The starting design was a 125-residue nanobody (VHH) that sat against strands and loops of its target, a GMP phosphodiesterase delta subunit domain-containing protein from Ecdysozoa, mainly by way of CDR3. Nothing here was measured: all structures and effects on binding were computed, and are at best reasonable guesses.

Target sequence, possibly a single domain of the protein: MSVVGKKLSSSIAAQGADTEGPSPTTPTAATGGTSVQSTVTPDYVLQLNKITDDYLCTPDANIYEIDFTRFKIRDLESGAVLFEIAKPSLSDITHTAGSDTKAKDSVASTTNDEPAGAPSAATTTTTGTEDTEETFEPNAGRYVRYQFTPQFLKLKTVGATVEFTVGSKSVKNFRMIERHFFKDRLLKTFDFEFGYCIPFSKNTCEHIYEFPTIPPDLVNEMIQHPFETRSDSFYFVDGCLVMHNKADYAYNGGL

Starting nanobody sequence: QVQLVETGGGLVQTGGSLRLSCKASGRTFGINLMGWFRQAPGKERDFVAKIRGSDDRTTYADSVKGRFTISRDNASNMVYLLMNNLKPEDTAVYYCAARQRFPFLGGMSSSTVYWGQGTQVTVSS

Modelled complex:
């Protein structure tokens, strides 16, 4: 069920300063993400009719230093934790003492097949993907390939808990829009709001993914065509695109 | 998290051989790259060899090509450095390194890097 349910908005950010509402501008809509260097806005990505060909921003667009550190997925119907992963802190690494990072692989697996992580306005073959895989430097990746079983498509509601830190700048109107396609068919749009984050804060929130009922014929098509289910995830701060991640999905149990 | 423990260092004569071992323990899921670095006194830590977890592709520093061989045993979470034809300039503290990848939902991933405590290799004339 990478065919994900409807969006939920939750206000989990710390209270405090005045929160500006979103201020969407209406840029020229474009197909496939090859548009002129117009401002990429929430309204622009909500109007896309396919997965973009390229990333719409560079990794340098993350001027807020937003860094995700923990992720947990649970089946809300049963309460079972399906997947949990956390990266260790630097203090844990320097002590060489074990800190358990619990990851349950029953729902997802990942591969090292990553597309080039080119900047949206630049080419592209200086990609971080191979350099990322071949260097001993910590970094953020922008692409994941998931391998699920067909049973994943039977889930109804999934809670995704994320933990992240922010840098020295306050984060206003933090919002994620995620669009799922099978081939050229839009399956679902998720539109989650994180709200406001104060500088140097650690934040935890849960997003609820309600999976729609997918016609049985389409479910079978998705199982039979691995990695043709794809997603774009767009992260905005105050209406400005700061991160863009891509994924593709198989539901055939790994073969 | 992951802990790396190196063994097999010691004193050896010029032209001799030594085999270093590194055991990774703890939460080893997602380790996709392991390797060896070395640091001579007063110098920066230098790359020696690495092995990619997905396909065992190996890469060596030019100074050790043809003399050193990196290998691994995935079942035991071990990586090895076989060092042949040792020279005095190979004298250093040798460190094991591992890179672990953390896949998150929505196409996001990140990584971290672990280092062992190091093992001394001394090559005498």
């Amino acid at each position: 069920m990478s065919v994900v349910g409807k969006k939920l908005s939750s206000s989990i950010a710390a209270q405090g300063a005045d929160t500006e509402g979103p201020s969407p501008t209406t840029p020229t809509a474009a197909t496939g993400g090859t548009s002129v260097q117009s401002t990429v806005t929430p309204d622009y990505v909500l109007q896309l009719n396919k997965i973009t060909d390229d990333y719409l921003c560079t990794p340098d667009a993350n001027i807020y230093e937003i860094d995700f550190t923990r992720f947990k997925i649970r089946d809300l119907e049963s309460g079972a934790v399906l997947f949990e992963i956390a990266k260790p802190s630097l203090s844990d690494i320097t002590h060489t003492a074990g800190s358990d990072t619990k990851a349950k692989d029953s729902v997802a697996s990942t591969t090292n097949d990553e597309p080039a992580g080119a900047p949206s306005a630049a080419t592209t073959t200086t990609t971080g993907t191979e350099d990322t895989e071949e260097t001993f430097e910590p970094n953020a990746g922008r692409y994941v390939r998931y391998q699920f079983t067909p049973q994943f498509l039977k889930l109804k509601t999934v809670g995704a808990t994320v933990e992240f830190t922010v840098g020295s700048k306050s984060v206003k109107n933090f919002r994620m829009i995620e669009r799922h396609f099978f081939k050229d068919r839009l399956l679902k749009t998720f539109d989650f709001e994180f709200g406001y984050c104060i500088p140097f804060s650690k934040n935890t929130c849960e997003h609820i993914y309600e999976f729609p009922t997918i016609p049985p014929d389409l479910v079978n098509e998705m199982i039979q065509h691995p990695f043709e289910t794809r997603s774009d995830s767009f992260y905005f701060v105050d209406g400005c695109l700061v991160m863009h991640n891509k994924a593709d999905y198989a539901y055939n149990g790994g073969l | 998290q992951v802990q790396l423990v190196e063994t097999g260092g010691g004193l050896v004569q010029t032209g001799g051989s030594l085999r270093l071992s590194c055991k990774a323990s703890g939460r080893t899921f997602g380790i996709n790259l392991m390797g060896w670095f070395r640091q001579a006194p007063g110098k920066e830590r230098d790359f020696v060899a690495k092995i990619r977890g997905s396909d065992d592709r190996t890469t060596y520093a030019d100074s050790v090509k043809g003399r050193f061989t990196i290998s691994r045993d995935n079942a035991s979470n071990m990586v090895y450095l076989l060092m042949n034809n040792l020279k005095p300039e190979d004298t250093a503290v040798y460190y094991c390194a591992a890179r672990q990848r953390f896949p998150f939902l929505g196409g996001m991933s990140s990584s971290t890097v672990y280092w062992g405590q190091g093992t001394q290799v001394t090559v005498s004339s």

Residues were numbered sequentially along each chain, without an antibody numbering scheme. In the nanobody's CDR3, Phe102, Phe104 and Leu105 lay on a largely hydrophobic surface that included target Phe68, Phe71, Ile85, Tyr146 and Tyr209. The backbones of binder Gly107, Ser109 and Ser111 paired with those of target Tyr143, Gly141 and Asn139, respectively. Target Phe136, presented by a loop, was surrounded by binder Leu33, Phe37, Lys50, Ala97 and Val113. At each step, a change was made to the best design so far, called the template, and the variant was compared with it.

In step 1, the prediction was that, should p.Ser110Val be adopted, the target would be held far more weakly. Ser110, in the binder's CDR3, had only grazed target Phe68, Lys87, Asn139, Ala140 and Gly141, yet with valine the nanobody could not be placed reliably. A small polar side chain may have fitted among these neighbors where a nonpolar, β-branched one crowded them or disturbed the adjacent backbone pairing. The starting design remained the template.

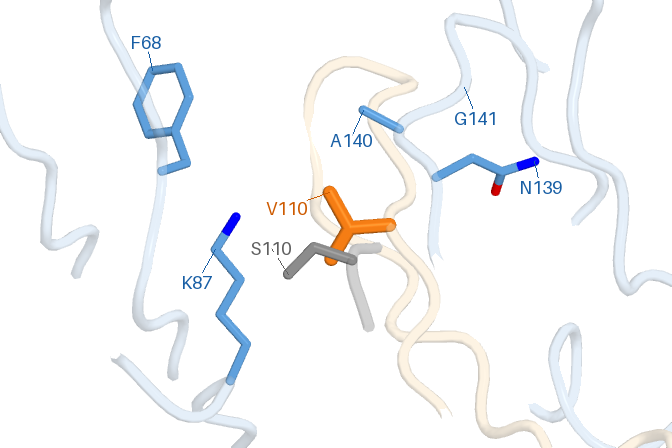
The p.Ser110Val change is shown with the old side chain in gray, the new one in orange, and target Phe68, Lys87, Asn139, Ala140 and Gly141 in blue. Throughout, dashed lines are the polar contacts of just the one model drawn; a bond that most other predictions lack is treated as absent in the text.

In step 2, p.Leu33Arg probably impaired binding severely, according to the prediction. Binder Leu33, in CDR1, had rested against target Glu134, Thr135 and Phe136, whereas the variant had no dependable bound arrangement. Although the target loop was acidic, a long charged side chain was presumably a poor replacement for leucine in the nonpolar lining around target Phe136. The change was discarded.

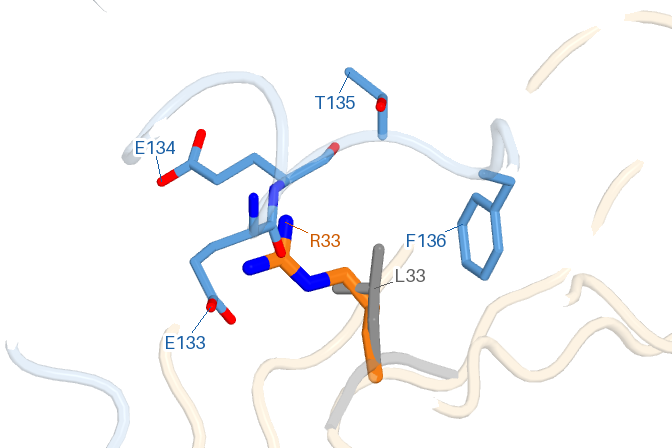
The p.Leu33Arg variant is laid onto the template's pose beside target Glu133, Glu134, Thr135 and Phe136.

What p.Phe104Ile did to predicted binding in step 3, relative to the template, was reduce it greatly. The binder's Phe104 had lain against target Phe68, Thr69, Phe71 and Ile85, while its backbone hydrogen-bonded to target Tyr146. No trustworthy complex emerged with isoleucine. This suggested that hydrophobicity alone was insufficient, and that the reach and flat face of the ring mattered among the target's aromatic residues. Phenylalanine was retained.

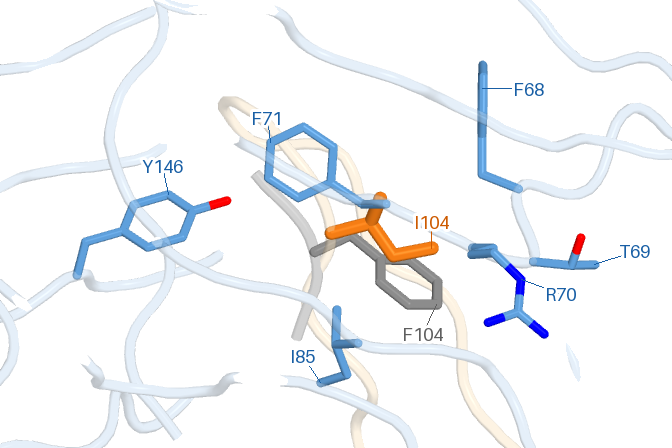
The p.Phe104Ile change is shown among target Phe68, Thr69, Arg70, Phe71, Ile85 and Tyr146.

In the p.Ser111Val variant of step 4, modeled recognition of the target was poorer. Binder Ser111 had hydrogen-bonded to target Asn139 through both its backbone and its hydroxyl, whereas valine simply leaned on target Ala140. The nanobody shifted, so that its Asn32 bonded to target Asp131, its Arg99 met target Phe136 and its Pro103 met target Thr129. However, binder Arg99 lost its bond to target Asn139, and binder Val113 left target Glu137. The new contacts apparently did not make up for the polar network around target Asn139, and the template was unchanged.

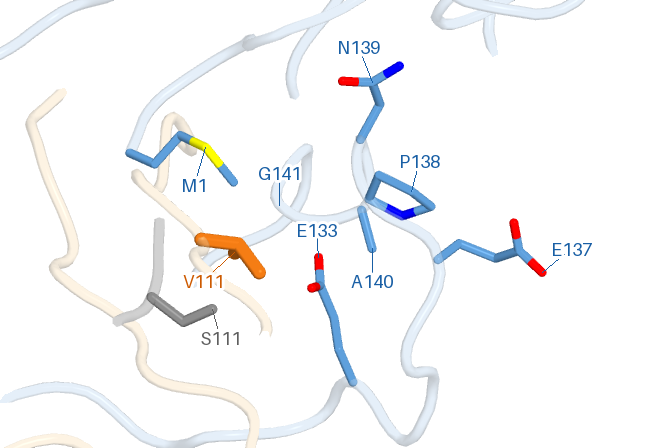
The p.Ser111Val change is shown with nearby target residues, including Glu137, Pro138, Asn139, Ala140 and Gly141.

Taken on its own, p.Asn32Leu, in step 5, appeared to disfavor predicted binding strongly. Binder Asn32, in CDR1, had made no persistent contact with the target, yet the leucine variant's position on the target was uncertain. The contacts did not explain this result, and the change was not kept.

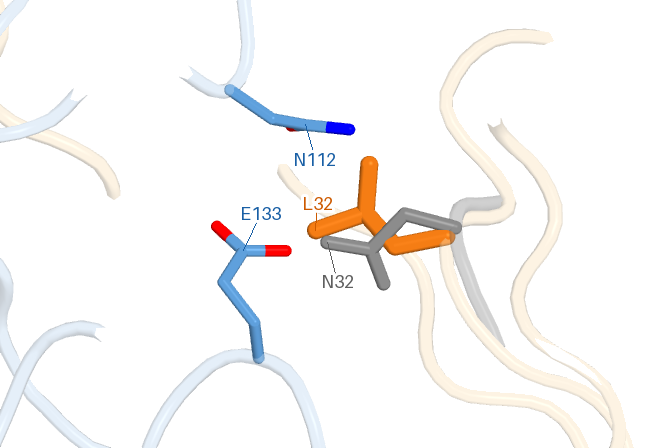
The p.Asn32Leu variant is superimposed on the template's pose near target Asn112 and Glu133.

Were p.Val113Thr adopted in step 6, the target was expected to be held about as tightly as before. Val113, late in the binder's CDR3, had touched target Phe136, Glu137 and Pro138. Threonine, similar in shape but bearing a hydroxyl, stayed against target Phe136 and hydrogen-bonded to its backbone. As the pose moved, binder Arg99 reached target Phe136 and binder Ser109 gained a bond to the backbone of target Gly141, while binder Met108 parted from target Asn245. Polar gains seemed to balance lost packing, and valine stayed.

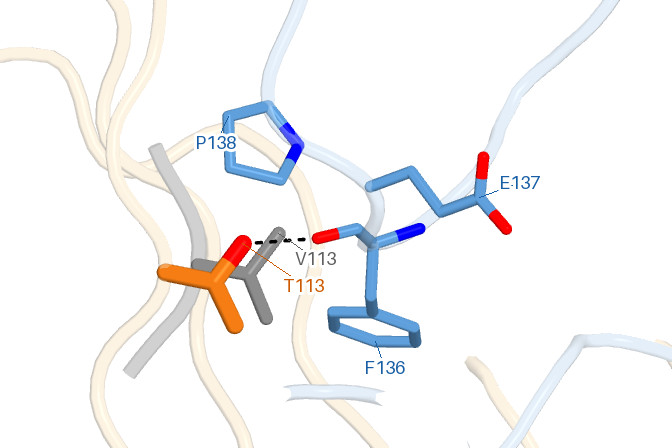
The p.Val113Thr change is shown against target Phe136, Glu137 and Pro138.

In step 7, the computation indicated that p.Met108Asn probably improved binding. Met108, in the binder's CDR3, had contacted target Phe68, Tyr235 and Asn245. The shorter asparagine kept only the contact with target Phe68, while elsewhere binder Arg101 formed a salt bridge with target Glu133. A compact amide may have suited this partly polar spot better than a long thioether, although the benefit could also have come indirectly through the salt bridge. This variant became the template.

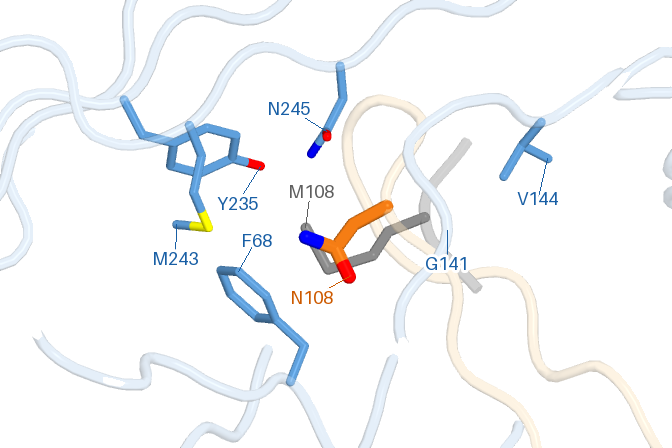
The p.Met108Asn change is shown with target Phe68, Gly141, Val144, Tyr235, Met243 and Asn245.

What p.Ser110Ile did in step 8 was lower predicted binding far below that of the template. Binder Ser110 had by now settled against target Lys87 and hydrogen-bonded to it, but isoleucine left the complex without a credible pose. Like valine before it, isoleucine removed the hydroxyl and added branched bulk, and either effect could have been responsible. Serine was kept.

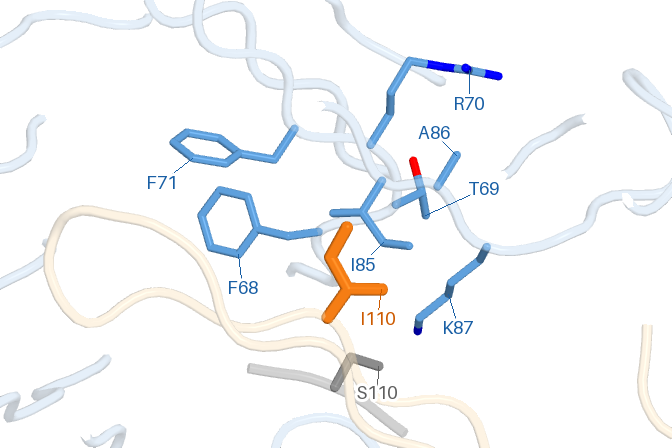
The p.Ser110Ile change is shown with target residues including Phe68, Phe71, Ile85 and Lys87.

In the p.Arg52Pro variant of step 9, predicted recognition of the target was essentially intact. Binder Arg52, in CDR2, had lain along target Glu134 and formed a salt bridge with it, whereas proline scarcely reached that residue. The bridge therefore seemed to contribute little, as is common when water competes for both charges. With no clear advantage, proline was not carried forward.

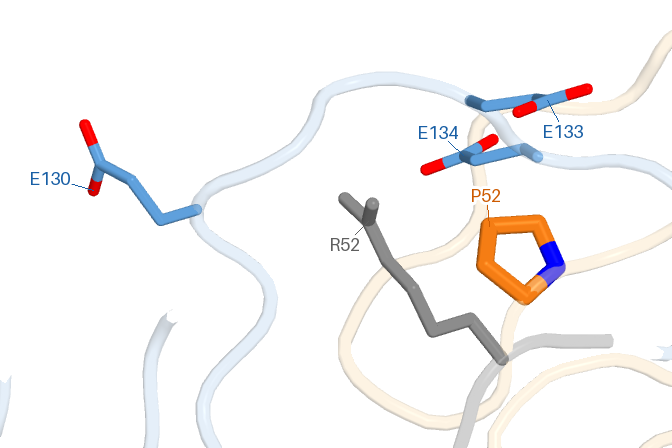
The p.Arg52Pro change is shown near target Glu130, Glu133 and Glu134.

The computed effect of p.Arg27Asn on binding, in step 10, was roughly neutral. Neither arginine nor asparagine at this CDR1 position engaged the target consistently. The nanobody moved, and its Ser110 no longer nestled against target Lys87, with no evident cost. The positive charge at binder position 27 appeared dispensable, and the template was left as it was.

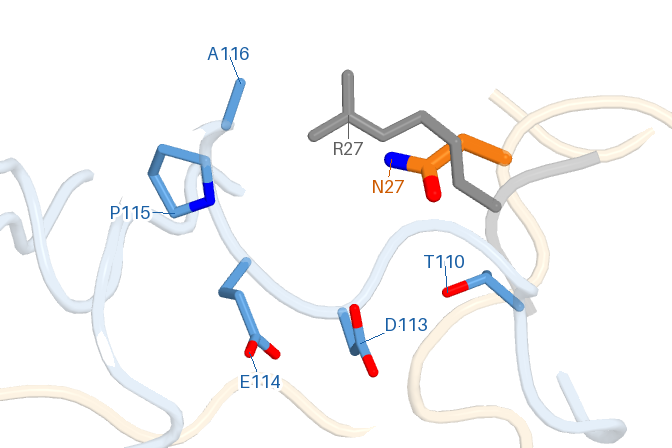
The p.Arg27Asn change is shown with target Thr110, Asp113, Glu114, Pro115 and Ala116.

Considered alone, p.Arg99Lys, in step 11, appeared to favor binding in the prediction. In the template, Arg99 of the binder's CDR3 had touched target Glu133 and hydrogen-bonded to target Asn139 and the backbone of target Thr132. Lysine kept a bond to target Asn139 but engaged the backbone of target Thr135 and Glu137 instead. The pose adjusted, and binder Arg101 exchanged a bond to the backbone of target Tyr143 for one to target Asn139. Since the charge was conserved, the gain plausibly came from geometry, with the compact ammonium group securing the loop on either side of target Phe136. The template now carried p.Arg99Lys/p.Met108Asn.

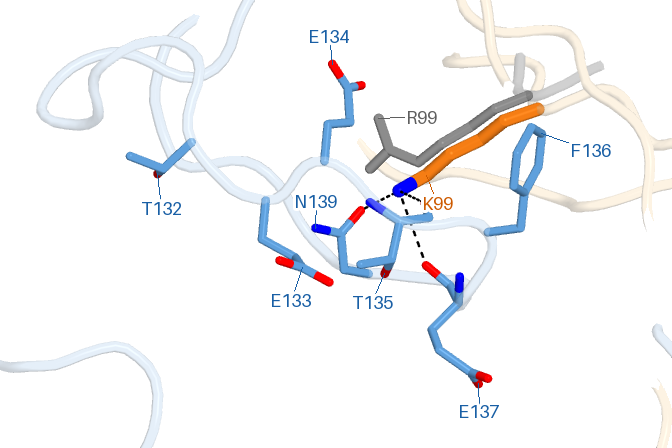
The p.Arg99Lys change is shown beside target loop residues including Thr132, Glu133, Thr135, Phe136, Glu137 and Asn139.

Had p.Arg52Phe been adopted in step 12, the target would have been held about equally tightly, by prediction. In this template, binder Arg52 only skirted target Asp131 and Glu134, and phenylalanine rested on the latter. Elsewhere, binder Gln1 left target Thr110 and hydrogen-bonded to the backbone of target Asp92 and Ile93. Together with the proline result, this suggested that the target was fairly indifferent to the side chain at binder position 52. Arginine remained.

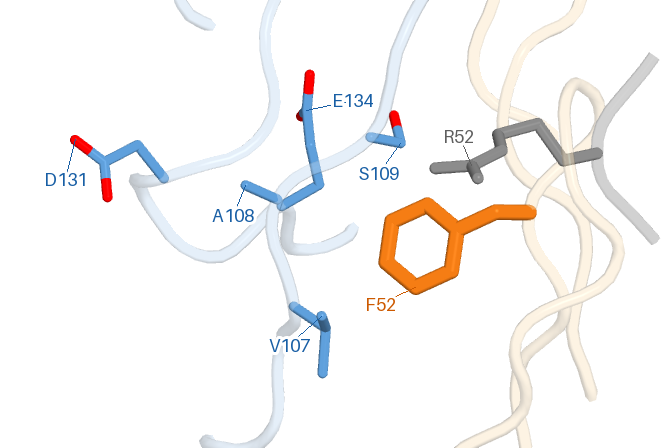
The p.Arg52Phe change is shown with target Val107, Ala108, Ser109, Asp131 and Glu134.

In step 13, p.Thr112Gly probably weakened binding by a wide margin, as modeled. Binder Thr112, in CDR3, had been in contact with target Ile93, and the glycine variant could not be positioned with any certainty. Removing the side chain likely cost that contact and may also have loosened the backbone next to binder Ser111. The change was dropped.

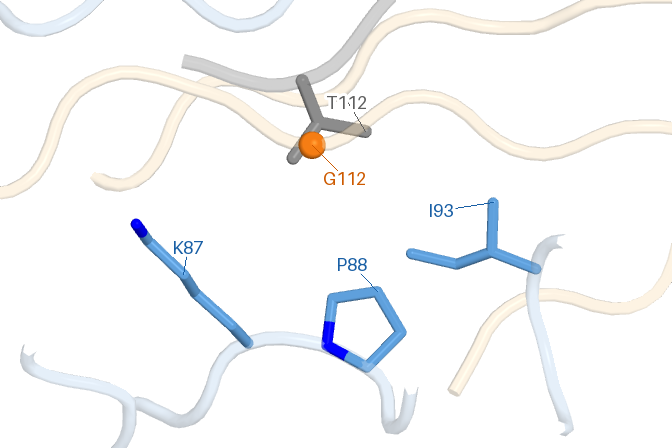
The p.Thr112Gly change is shown facing target Lys87, Pro88 and Ile93.

What p.Gly107Met did to expected binding in step 14 was reduce it sharply. The backbone of Gly107, in the binder's CDR3, had hydrogen-bonded to the backbone of target Tyr143 and to target Tyr146. Methionine yielded no convincing complex. So close an approach to a target strand presumably left no room for a large side chain, or required a backbone conformation easiest for glycine. The template kept its glycine.

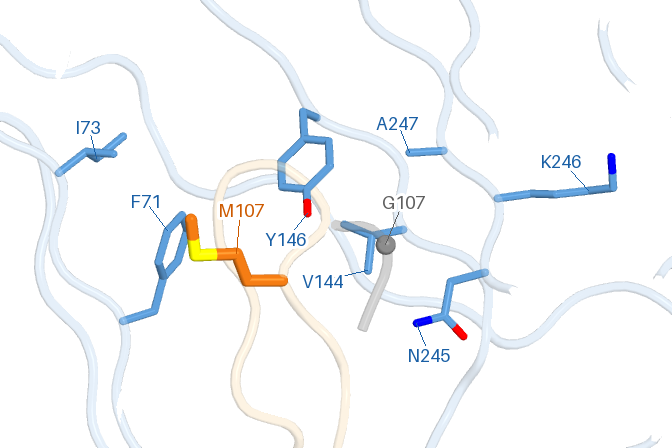
The p.Gly107Met variant is overlaid on the template's pose among target residues including Phe71, Val144, Tyr146 and Asn245.

In the p.Thr112Val variant of step 15, computed recognition of the target was better. Where binder Thr112 had met only target Ile93, valine lay against target Lys87, Pro88 and Ile93. Elsewhere, binder Gln1 lost contact with target Thr110. Exchanging a hydroxyl for a methyl group preserved the branched shape that glycine had lacked, and probably better matched the nonpolar surface offered by proline, isoleucine and the aliphatic part of lysine. The change was kept.

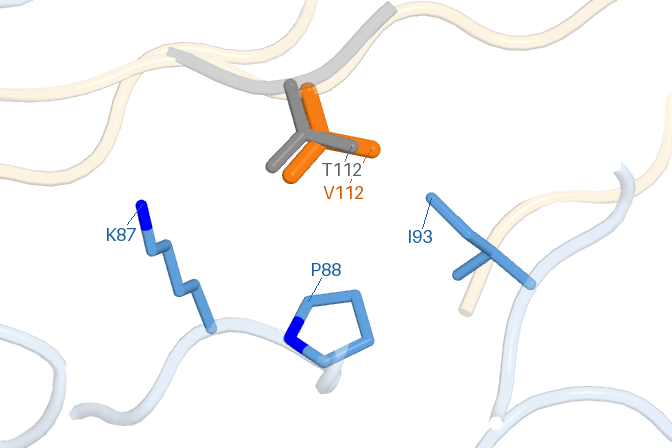
The p.Thr112Val change is shown facing target Lys87, Pro88 and Ile93.

The best design overall was p.Arg99Lys/p.Met108Asn/p.Thr112Val, with all three changes in CDR3. It was predicted to bind far better than the starting design, and its interface was modeled with confidence. In this complex, binder Asn108 also hydrogen-bonded to target Tyr235 and Asn245, and binder Lys99 lay against target Phe136.

Final nanobody sequence: QVQLVETGGGLVQTGGSLRLSCKASGRTFGINLMGWFRQAPGKERDFVAKIRGSDDRTTYADSVKGRFTISRDNASNMVYLLMNNLKPEDTAVYYCAAKQRFPFLGGNSSSVVYWGQGTQVTVSS

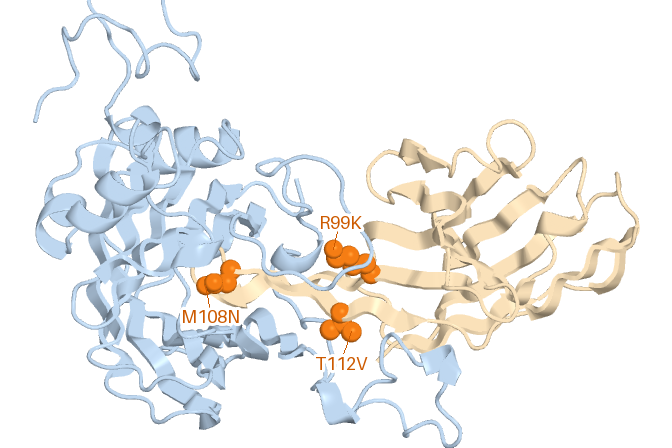
The whole final complex is shown with the target in pale blue, the nanobody in pale orange, and the side chains introduced by p.Arg99Lys/p.Met108Asn/p.Thr112Val as orange spheres.

Against this target, the predictions favored a CDR3 that combined hydrophobic packing with close backbone pairing. Binder Phe102, Phe104 and Leu105 covered the surface around target Phe71 and Ile85, with the aromatic ring strongly preferred to isoleucine at position 104. Further along the binder, the preferred residues were glycine at 107, asparagine at 108, and serines at 110 and 111 to bond with target Lys87 and Asn139. Binder position 112 did best with small, branched, nonpolar valine. The loop bearing target Phe136 was best served by lysine at binder position 99 and a largely nonpolar cradle that included binder Leu33.

Binder positions 27, 52 and 113 tolerated the changes tried without clear benefit. The predictions argued against branched hydrophobic residues at binder positions 110 and 111, a bulky side chain at 107, glycine at 112, arginine at 33 and, for reasons the contacts did not reveal, leucine at 32.